Engineer: A tyrosine in a loop of our target, a YbjN domain-containing protein from Pseudomonadota, is met by two helices of the starting minibinder.

The target sequence is: MFVSVNRQTATGGQCCEVEVWMQGSDKVVKGLSAQQLEDWLDQAGIRHERCGDCDGYHFAELEAMVEGMECRLFFEQDVILISTEMEIRPAAILPAVAETARLNMEFTNLKIFVDLNDQTMPHLVMGDTLSLRAGLTFEQLLNFIQETLNTTQLVIEDCQRMGYLYSDEQEPDTLH

The starting binder is: AYDIIYRFERIFLRIFRYYKRRYNNGKLTKRQRKDFNKFYKYYEKFRKFFKKKKGGKKARKIFLKFFREFFLP

Co-folded model of the target and the binder:
Amino acid sequence: MFVSVNRQTATGGQCCEVEVWMQGSDKVVKGLSAQQLEDWLDQAGIRHERCGDCDGYHFAELEAMVEGMECRLFFEQDVILISTEMEIRPAAILPAVAETARLNMEFTNLKIFVDLNDQTMPHLVMGDTLSLRAGLTFEQLLNFIQETLNTTQLVIEDCQRMGYLYSDEQEPDTLH
Amino acid sequence: AYDIIYRFERIFLRIFRYYKRRYNNGKLTKRQRKDFNKFYKYYEKFRKFFKKKKGGKKARKIFLKFFREFFLP
């Protein structure tokens, strides 16, 4: 996130441009379009890939933490949803269910649950939504994405530490 | 009574299906195989009680032992 230029220069010209830039970033956009969303993601330097089989945008950097994990932004009429889904070991099903109350209390911006669909593998699902009904600024979008992905990463790290994932890196051989 | 017993069977069947699918597709890793072997030991015992549609104390005892030995702390 590039933010203030005021800290970099003693020239008045650069300070003026930073103020205009920051004020323009605070403009409320009502009826955000998919193109505007993509432009804002590019402006923020957030890597994203449009899903070929879904209507979402993938956050590839976070997905790299766990093989097969999906971390997606969905853009619907009046809401943005960020949803992360990762496979967990069947041995982790019950302890993960038991942990959801603590995880939801610790990470109050997320909704976290275990998905036990009979036709799919067990998953831990976590997500957060942002309402667009009052409009949205660039900074609000950026803060929402950053906060959601940061807390999601912390949950993933907890799951790795607790041994809930097959993709967890096993203890390396002591030869290293 | 049947609903309670059927819920235990459903959990066991879901875990069995997970490992069996990976086994059939040749995708069962060493770590997954270790978990599956541990699970299967209890699944076979539990399956005999479900096949006879007997529940109660013996089925609960096996399920509690499975809980302690298969699921992570």

How do they fit together?

Analyst: All structures and binding effects here are computed predictions, not measurements. That tyrosine is the target's Y166, and binder helices 1 and 2 gather around it. Helix 1 also lies against the target's P90, I93 and M121 and forms salt bridges with its E87 and D118. Helix 3 covers the target's A91 and L94. The starting design is our reference until a mutant betters it.

Engineer: What if the binder gets R to K at position 10 and R to A at 17, in helix 1, plus R to G at 31, in helix 2?

Analyst: That mutant is expected to be a weaker binder. In the reference, R10 pairs with the target's D118, R17 grazes it, and R31 lies against the target's Y166 and hydrogen bonds to its backbone. The mutant cannot be placed reliably, and no single swap can take the blame.

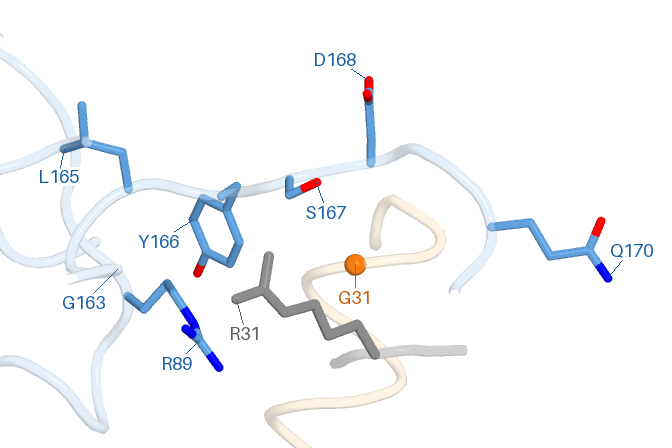
R to G at binder position 31, with the old side chain gray, the new residue orange, and target residues including R89 and Y166 blue. In every panel, a dashed line is a polar contact in that particular model; the description keeps to bonds found in a majority of the models.

Engineer: And D to H at position 35, in helix 2, with P to D at 73, in the tail?

Analyst: The pair is predicted to weaken binding. The binder's D35 makes a salt bridge with the target's R89 and a hydrogen bond to Y166, while its P73 only brushes the target's P95. Losing the negative charge beside R89 is a plausible cost, but the mutant's placement is uncertain.

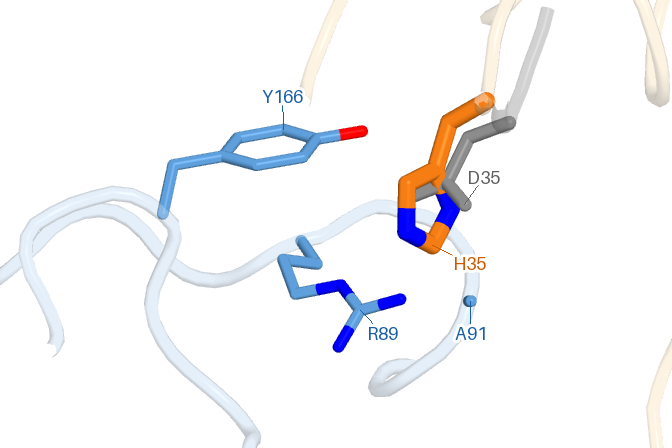
D to H at position 35, overlaid on the reference pose, with target R89, A91 and Y166.

Engineer: What about Y to W at position 18, in helix 1, and Q to M at 32, in helix 2?

Analyst: This is expected to be a much stronger binder, and it becomes the reference. The binder shifts, and W18 keeps the tyrosine's contacts with the target's P90, M121 and P122, leaves Y166, and adds I93 and T120. It also hydrogen bonds to the target backbone at N117 and T120. M32 rests on Y166 as the glutamine does. The larger indole seems to suit this mix of nonpolar side chains and exposed backbone, though the two swaps share the credit.

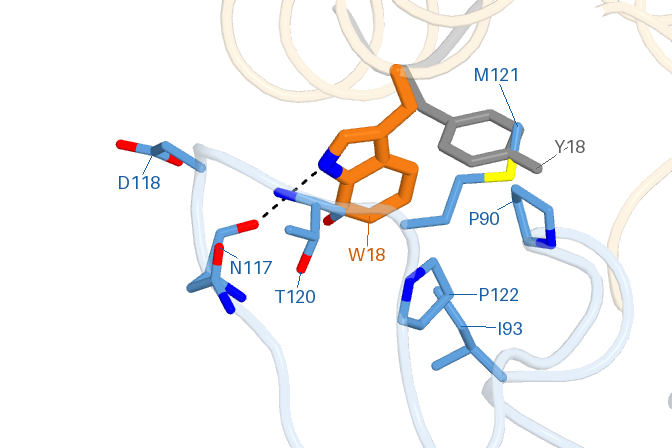
Y to W at position 18, with target P90, I93, N117, T120, M121 and P122.

Engineer: Suppose we make F to L at position 70, in helix 3, and L to S at 72, in the tail.

Analyst: Binding is predicted to weaken greatly. The binder's F70 covers the target's P90 and A91, whereas leucine reaches only A91. L72 just skims the target's L94, and serine has no lasting contact. Other binder residues move onto P90 and A91, apparently without making up the loss, and W18 loses its hydrogen bond to the target's N117.

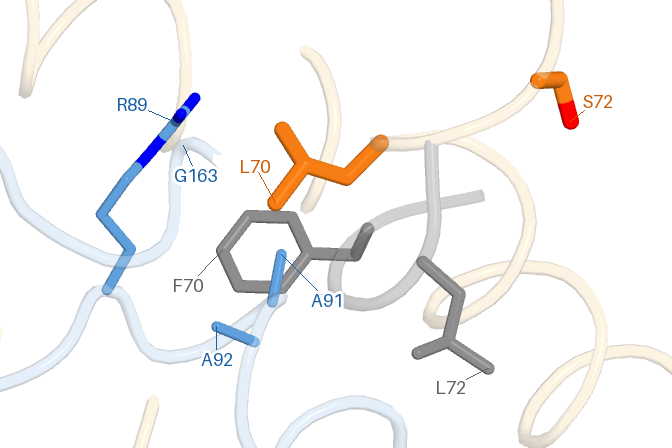
F to L at position 70 and L to S at 72, with the old binder overlaid on the new pose, near target R89, A91 and A92.

Engineer: How does Y to R at position 19, in helix 1, fare alone?

Analyst: It is expected to be a far weaker binder. The binder's Y19 sits against the target's P90 and M121 and hydrogen bonds to Y166. No trustworthy pose emerges with arginine, but a flexible, charged chain is probably a poor substitute for a ring doing both jobs.

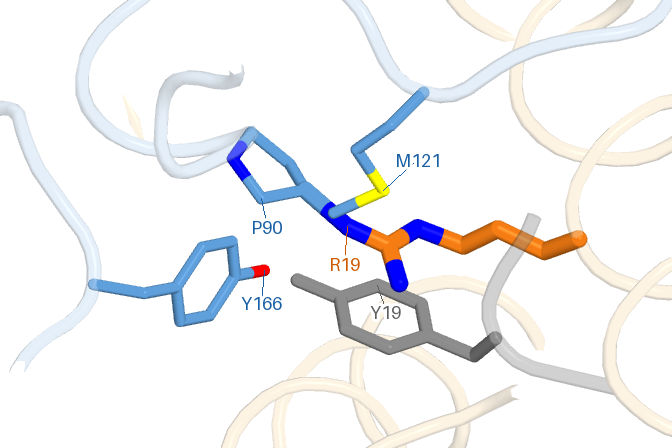
Y to R at position 19, with target P90, M121 and Y166.

Engineer: And Y to N at position 23, further along that helix?

Analyst: That swap is predicted to weaken binding. Neither residue holds a steady contact with the target. Elsewhere, some contacts form and the binder's R31 loses a hydrogen bond to the target's L165 backbone, but the contacts give no clear explanation.

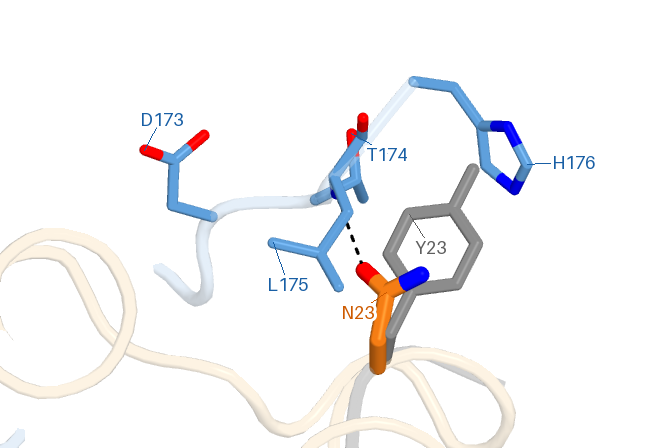
Y to N at position 23, with target D173, T174, L175 and H176.

Engineer: Take W to I at position 18, with L to K at 28 and T to N at 29 in the loop after helix 1.

Analyst: The result is expected to be a weaker binder. Isoleucine keeps the target's T120 and M121 but loses P90, I93 and P122, and its side chain cannot hydrogen bond. K28 gives up a faint contact with the target's tail, while N29 gains a hydrogen bond to the target's Y166 backbone. The lost indole may outweigh that gain.

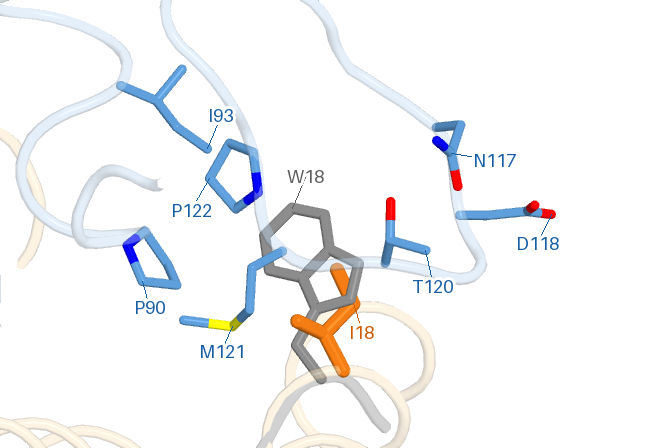
W to I at position 18, with target P90, I93, T120, M121 and P122.

Engineer: What comes of R to Q at position 22, in helix 1, Y to W at 23, and R to Q at 31?

Analyst: Together they are predicted to weaken binding sharply, leaving no dependable pose. In the reference, R22 pairs with the target's E87 and leans on M121, R31 pairs with the target's D168 and leans on Y166, and Y23 has no stable partner. Glutamine cannot form either salt bridge, which may be part of the cost.

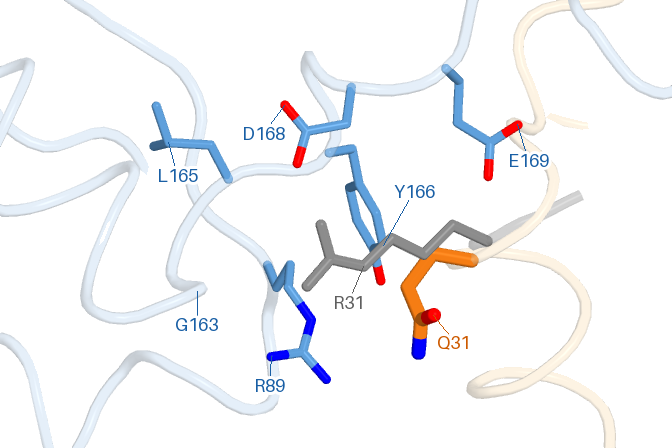
R to Q at position 31, overlaid on the reference pose, with target R89, L165, Y166 and D168.

Engineer: And just F to I at position 70?

Analyst: That is expected to be a much weaker binder, and its placement is unresolved. Isoleucine is hydrophobic too, so the target's P90 and A91 seem to need the reach or flat face of the phenyl ring.

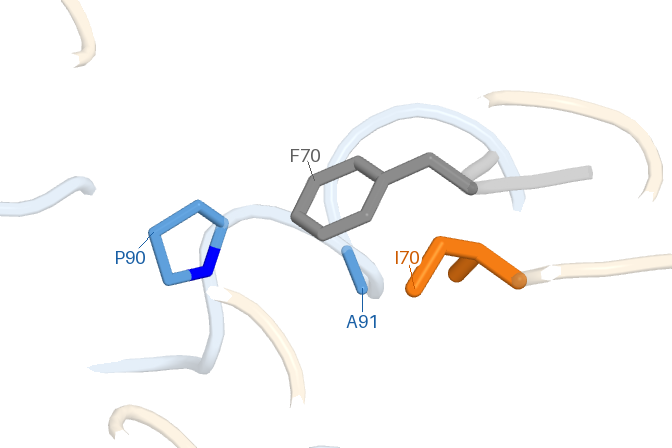
F to I at position 70, overlaid on the reference pose, with target P90 and A91.

Engineer: What does L to I at loop position 28 do?

Analyst: It is predicted to strengthen binding, and this mutant is the new reference. Leucine grazes the target's T174 and L175, while isoleucine has no persistent contact. The binder's R22 now nestles against its target partner E87, and its F71 leaves the target's A91. The effect may be indirect, as these contacts don't really account for it.

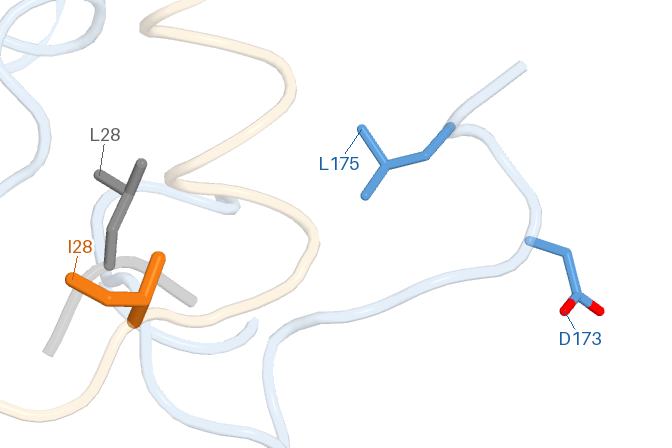
L to I at position 28, with target D173 and L175.

Engineer: How about G to S at position 55, in helix 3?

Analyst: Predicted binding is essentially unchanged, so the reference keeps glycine. Neither residue engages the target, which fits a neutral result.

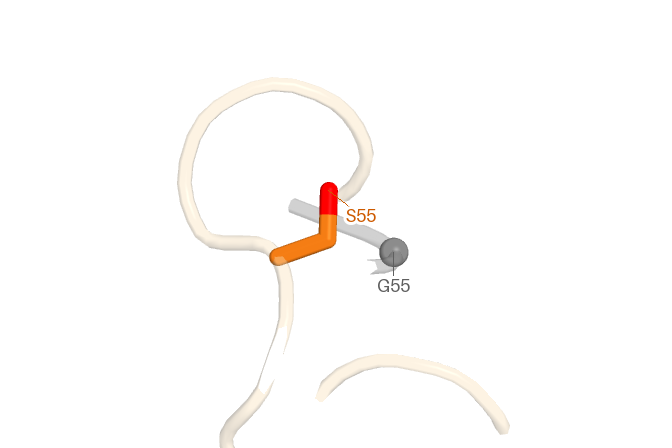
G to S at position 55, with no target residue near enough to draw.

Engineer: Then R to H at position 22 with F to V at 70?

Analyst: This mutant is expected to be a far weaker binder, with no credible pose. Histidine is shorter than arginine and mostly neutral, so it would hardly preserve the salt bridge with the target's E87. Valine would offer less surface to the target's P90 and A91. Either swap or both could be responsible.

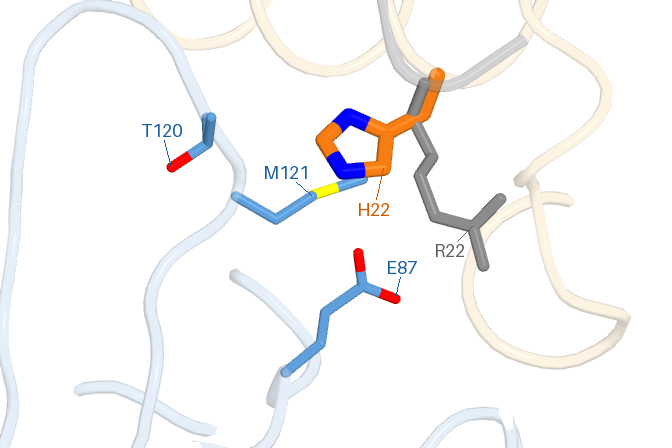
R to H at position 22, overlaid on the reference pose, with target E87, T120 and M121.

Engineer: What happens with R to Y at position 14, in helix 1?

Analyst: It is predicted to weaken binding greatly. The arginine's salt bridge with the target's D118 gives way to tyrosine contacts with I93, L116, D118 and P122, and a hydrogen bond to the T120 backbone. But the binder shifts, and its W18 loses I93 and its hydrogen bonds to N117 and T120. The tyrosine appears to compete for the tryptophan's place, so one residue's new contacts can come at a neighbour's expense.

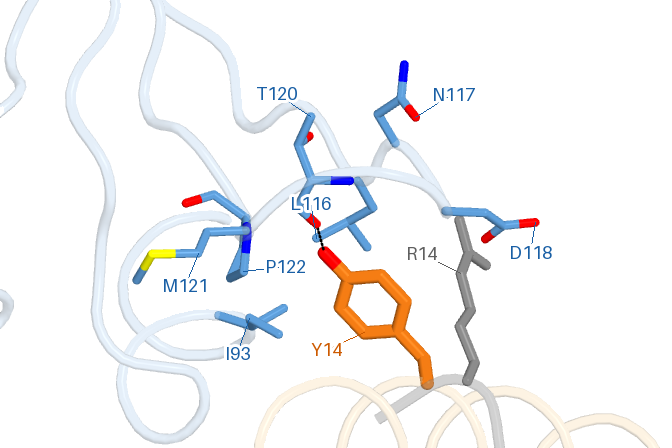
R to Y at position 14, with target I93, L116, D118, T120 and P122.

Engineer: Consider Y to A at position 19 and R to T at 21, in helix 1, with K to N at 27, in the loop.

Analyst: A much weaker binder is expected, and it cannot be positioned with confidence. Alanine removes the ring that meets the target's P90, M121 and Y166. In the reference, R21 also hydrogen bonds to the target's Q119 backbone and K27 touches the target's E67, so several losses may add up.

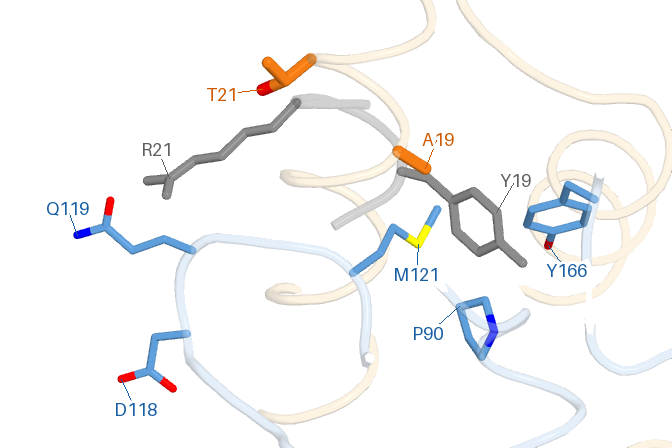
Y to A at position 19 and R to T at 21, overlaid on the reference pose, with target P90, Q119, M121 and Y166.

Engineer: What about R to L at position 14, with K to E at both 34, in helix 2, and 52, in a loop?

Analyst: These swaps are predicted to strengthen binding, and all three pass into the reference. L14 rests against the target's D118 in place of the salt bridge, and the binder's W18 gains contact with the target's L116. Leucine may leave the indole room that tyrosine does not. Positions 34 and 52 have no steady target contact before or after, but all three swaps lower the binder's positive charge, so the source of the gain stays open.

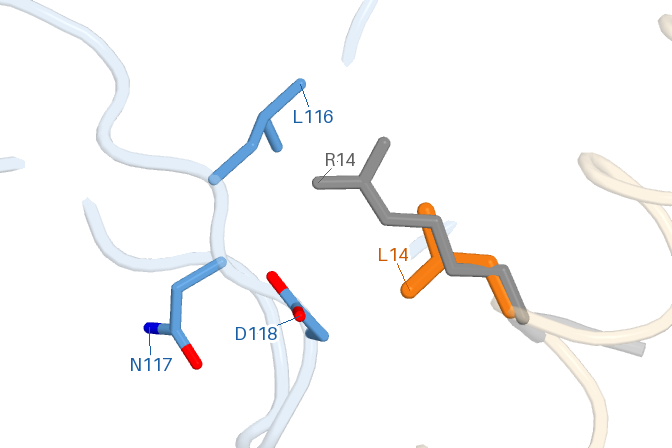
R to L at position 14, with target L116, N117 and D118.

Engineer: And R to Q at position 31 with F to I at 66, in helix 3?

Analyst: That is expected to be a far weaker binder, without a reliable pose. Despite lying near the like charge of the target's R89, the binder's R31 touches R89 and Y166, hydrogen bonds to the L165 backbone and pairs with E169. Glutamine probably cannot do all that. The binder's F66 has no regular target contact, but it could support the fold.

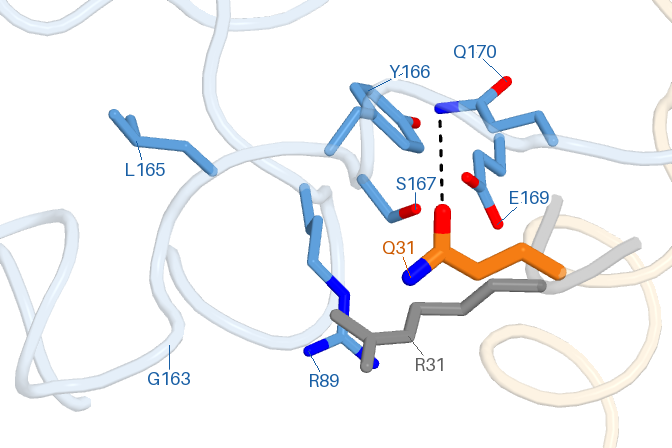
R to Q at position 31, with target R89, L165, Y166 and E169.

Engineer: How does Y to Q at position 19 compare with the reference?

Analyst: Binding is predicted to weaken a great deal. Glutamine only skims the target's P90 and Y166, losing the tyrosine's hydrogen bond and its contact with M121. The binder's W18 also stops pressing on the target's L116 and T120. A polar tip without the ring seems insufficient here.

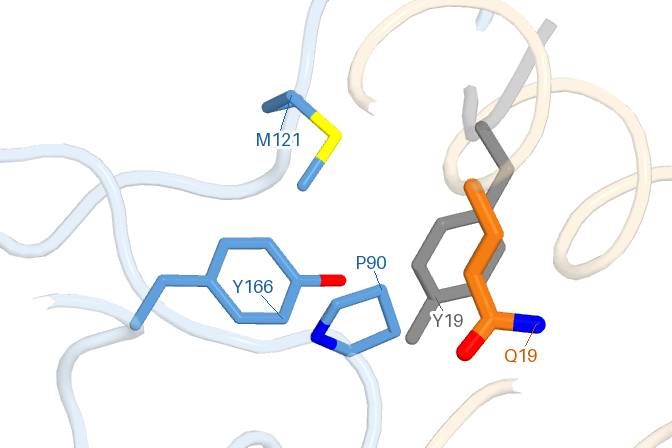
Y to Q at position 19, with target P90, M121 and Y166.

Engineer: And F to L at position 70 by itself?

Analyst: It is expected to be a much weaker binder, with no settled pose. Leucine is thus costly even when position 72 is left alone, which supports the inference that the target's P90 and A91 favor an aromatic face.

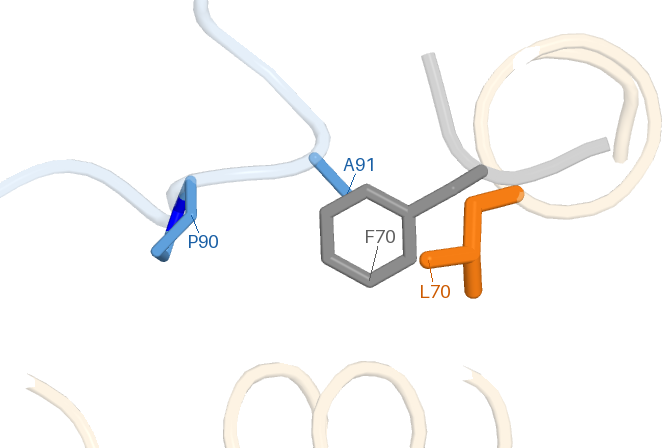
F to L at position 70, overlaid on the reference pose, with target P90 and A91.

Engineer: Which design comes out best overall?

Analyst: The current reference, which is expected to be a far stronger binder than the start. It carries R to L at position 14, Y to W at 18, L to I at 28, Q to M at 32, and K to E at 34 and 52.

Its sequence is: AYDIIYRFERIFLLIFRWYKRRYNNGKITKRMREDFNKFYKYYEKFRKFFKEKKGGKKARKIFLKFFREFFLP

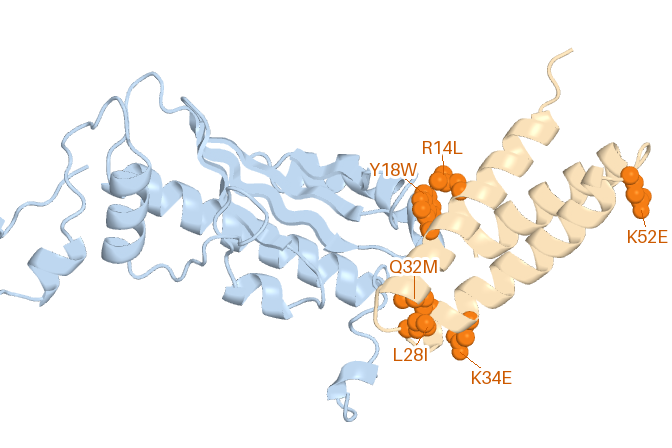
The whole final complex, with the target pale blue, the binder pale orange, and side chains that differ from the start as orange spheres.

Engineer: So what does this target want from a binder?

Analyst: The predictions favor aromatic rings around the target's P90. Tryptophan at binder position 18 fits among the target's I93, L116, M121 and P122 and hydrogen bonds to the loop backbone. Tyrosine at 19 links the target's P90 and M121 to Y166, and phenylalanine at 70 covers P90 and A91.

Around that core, they favor keeping the binder's R22, R31 and D35 opposite the target's E87, E169 and R89 respectively, though that evidence comes only from combined swaps. Isoleucine is preferred to leucine at binder position 28, and tyrosine to asparagine at 23, for reasons the contacts leave unclear. Leucine at 14 and methionine at 32 are compatible with stronger predicted binding.

The predictions argue against aliphatic replacements at binder position 70, arginine or glutamine at 19, and a bulky ring at 14 that intrudes on the tryptophan's site.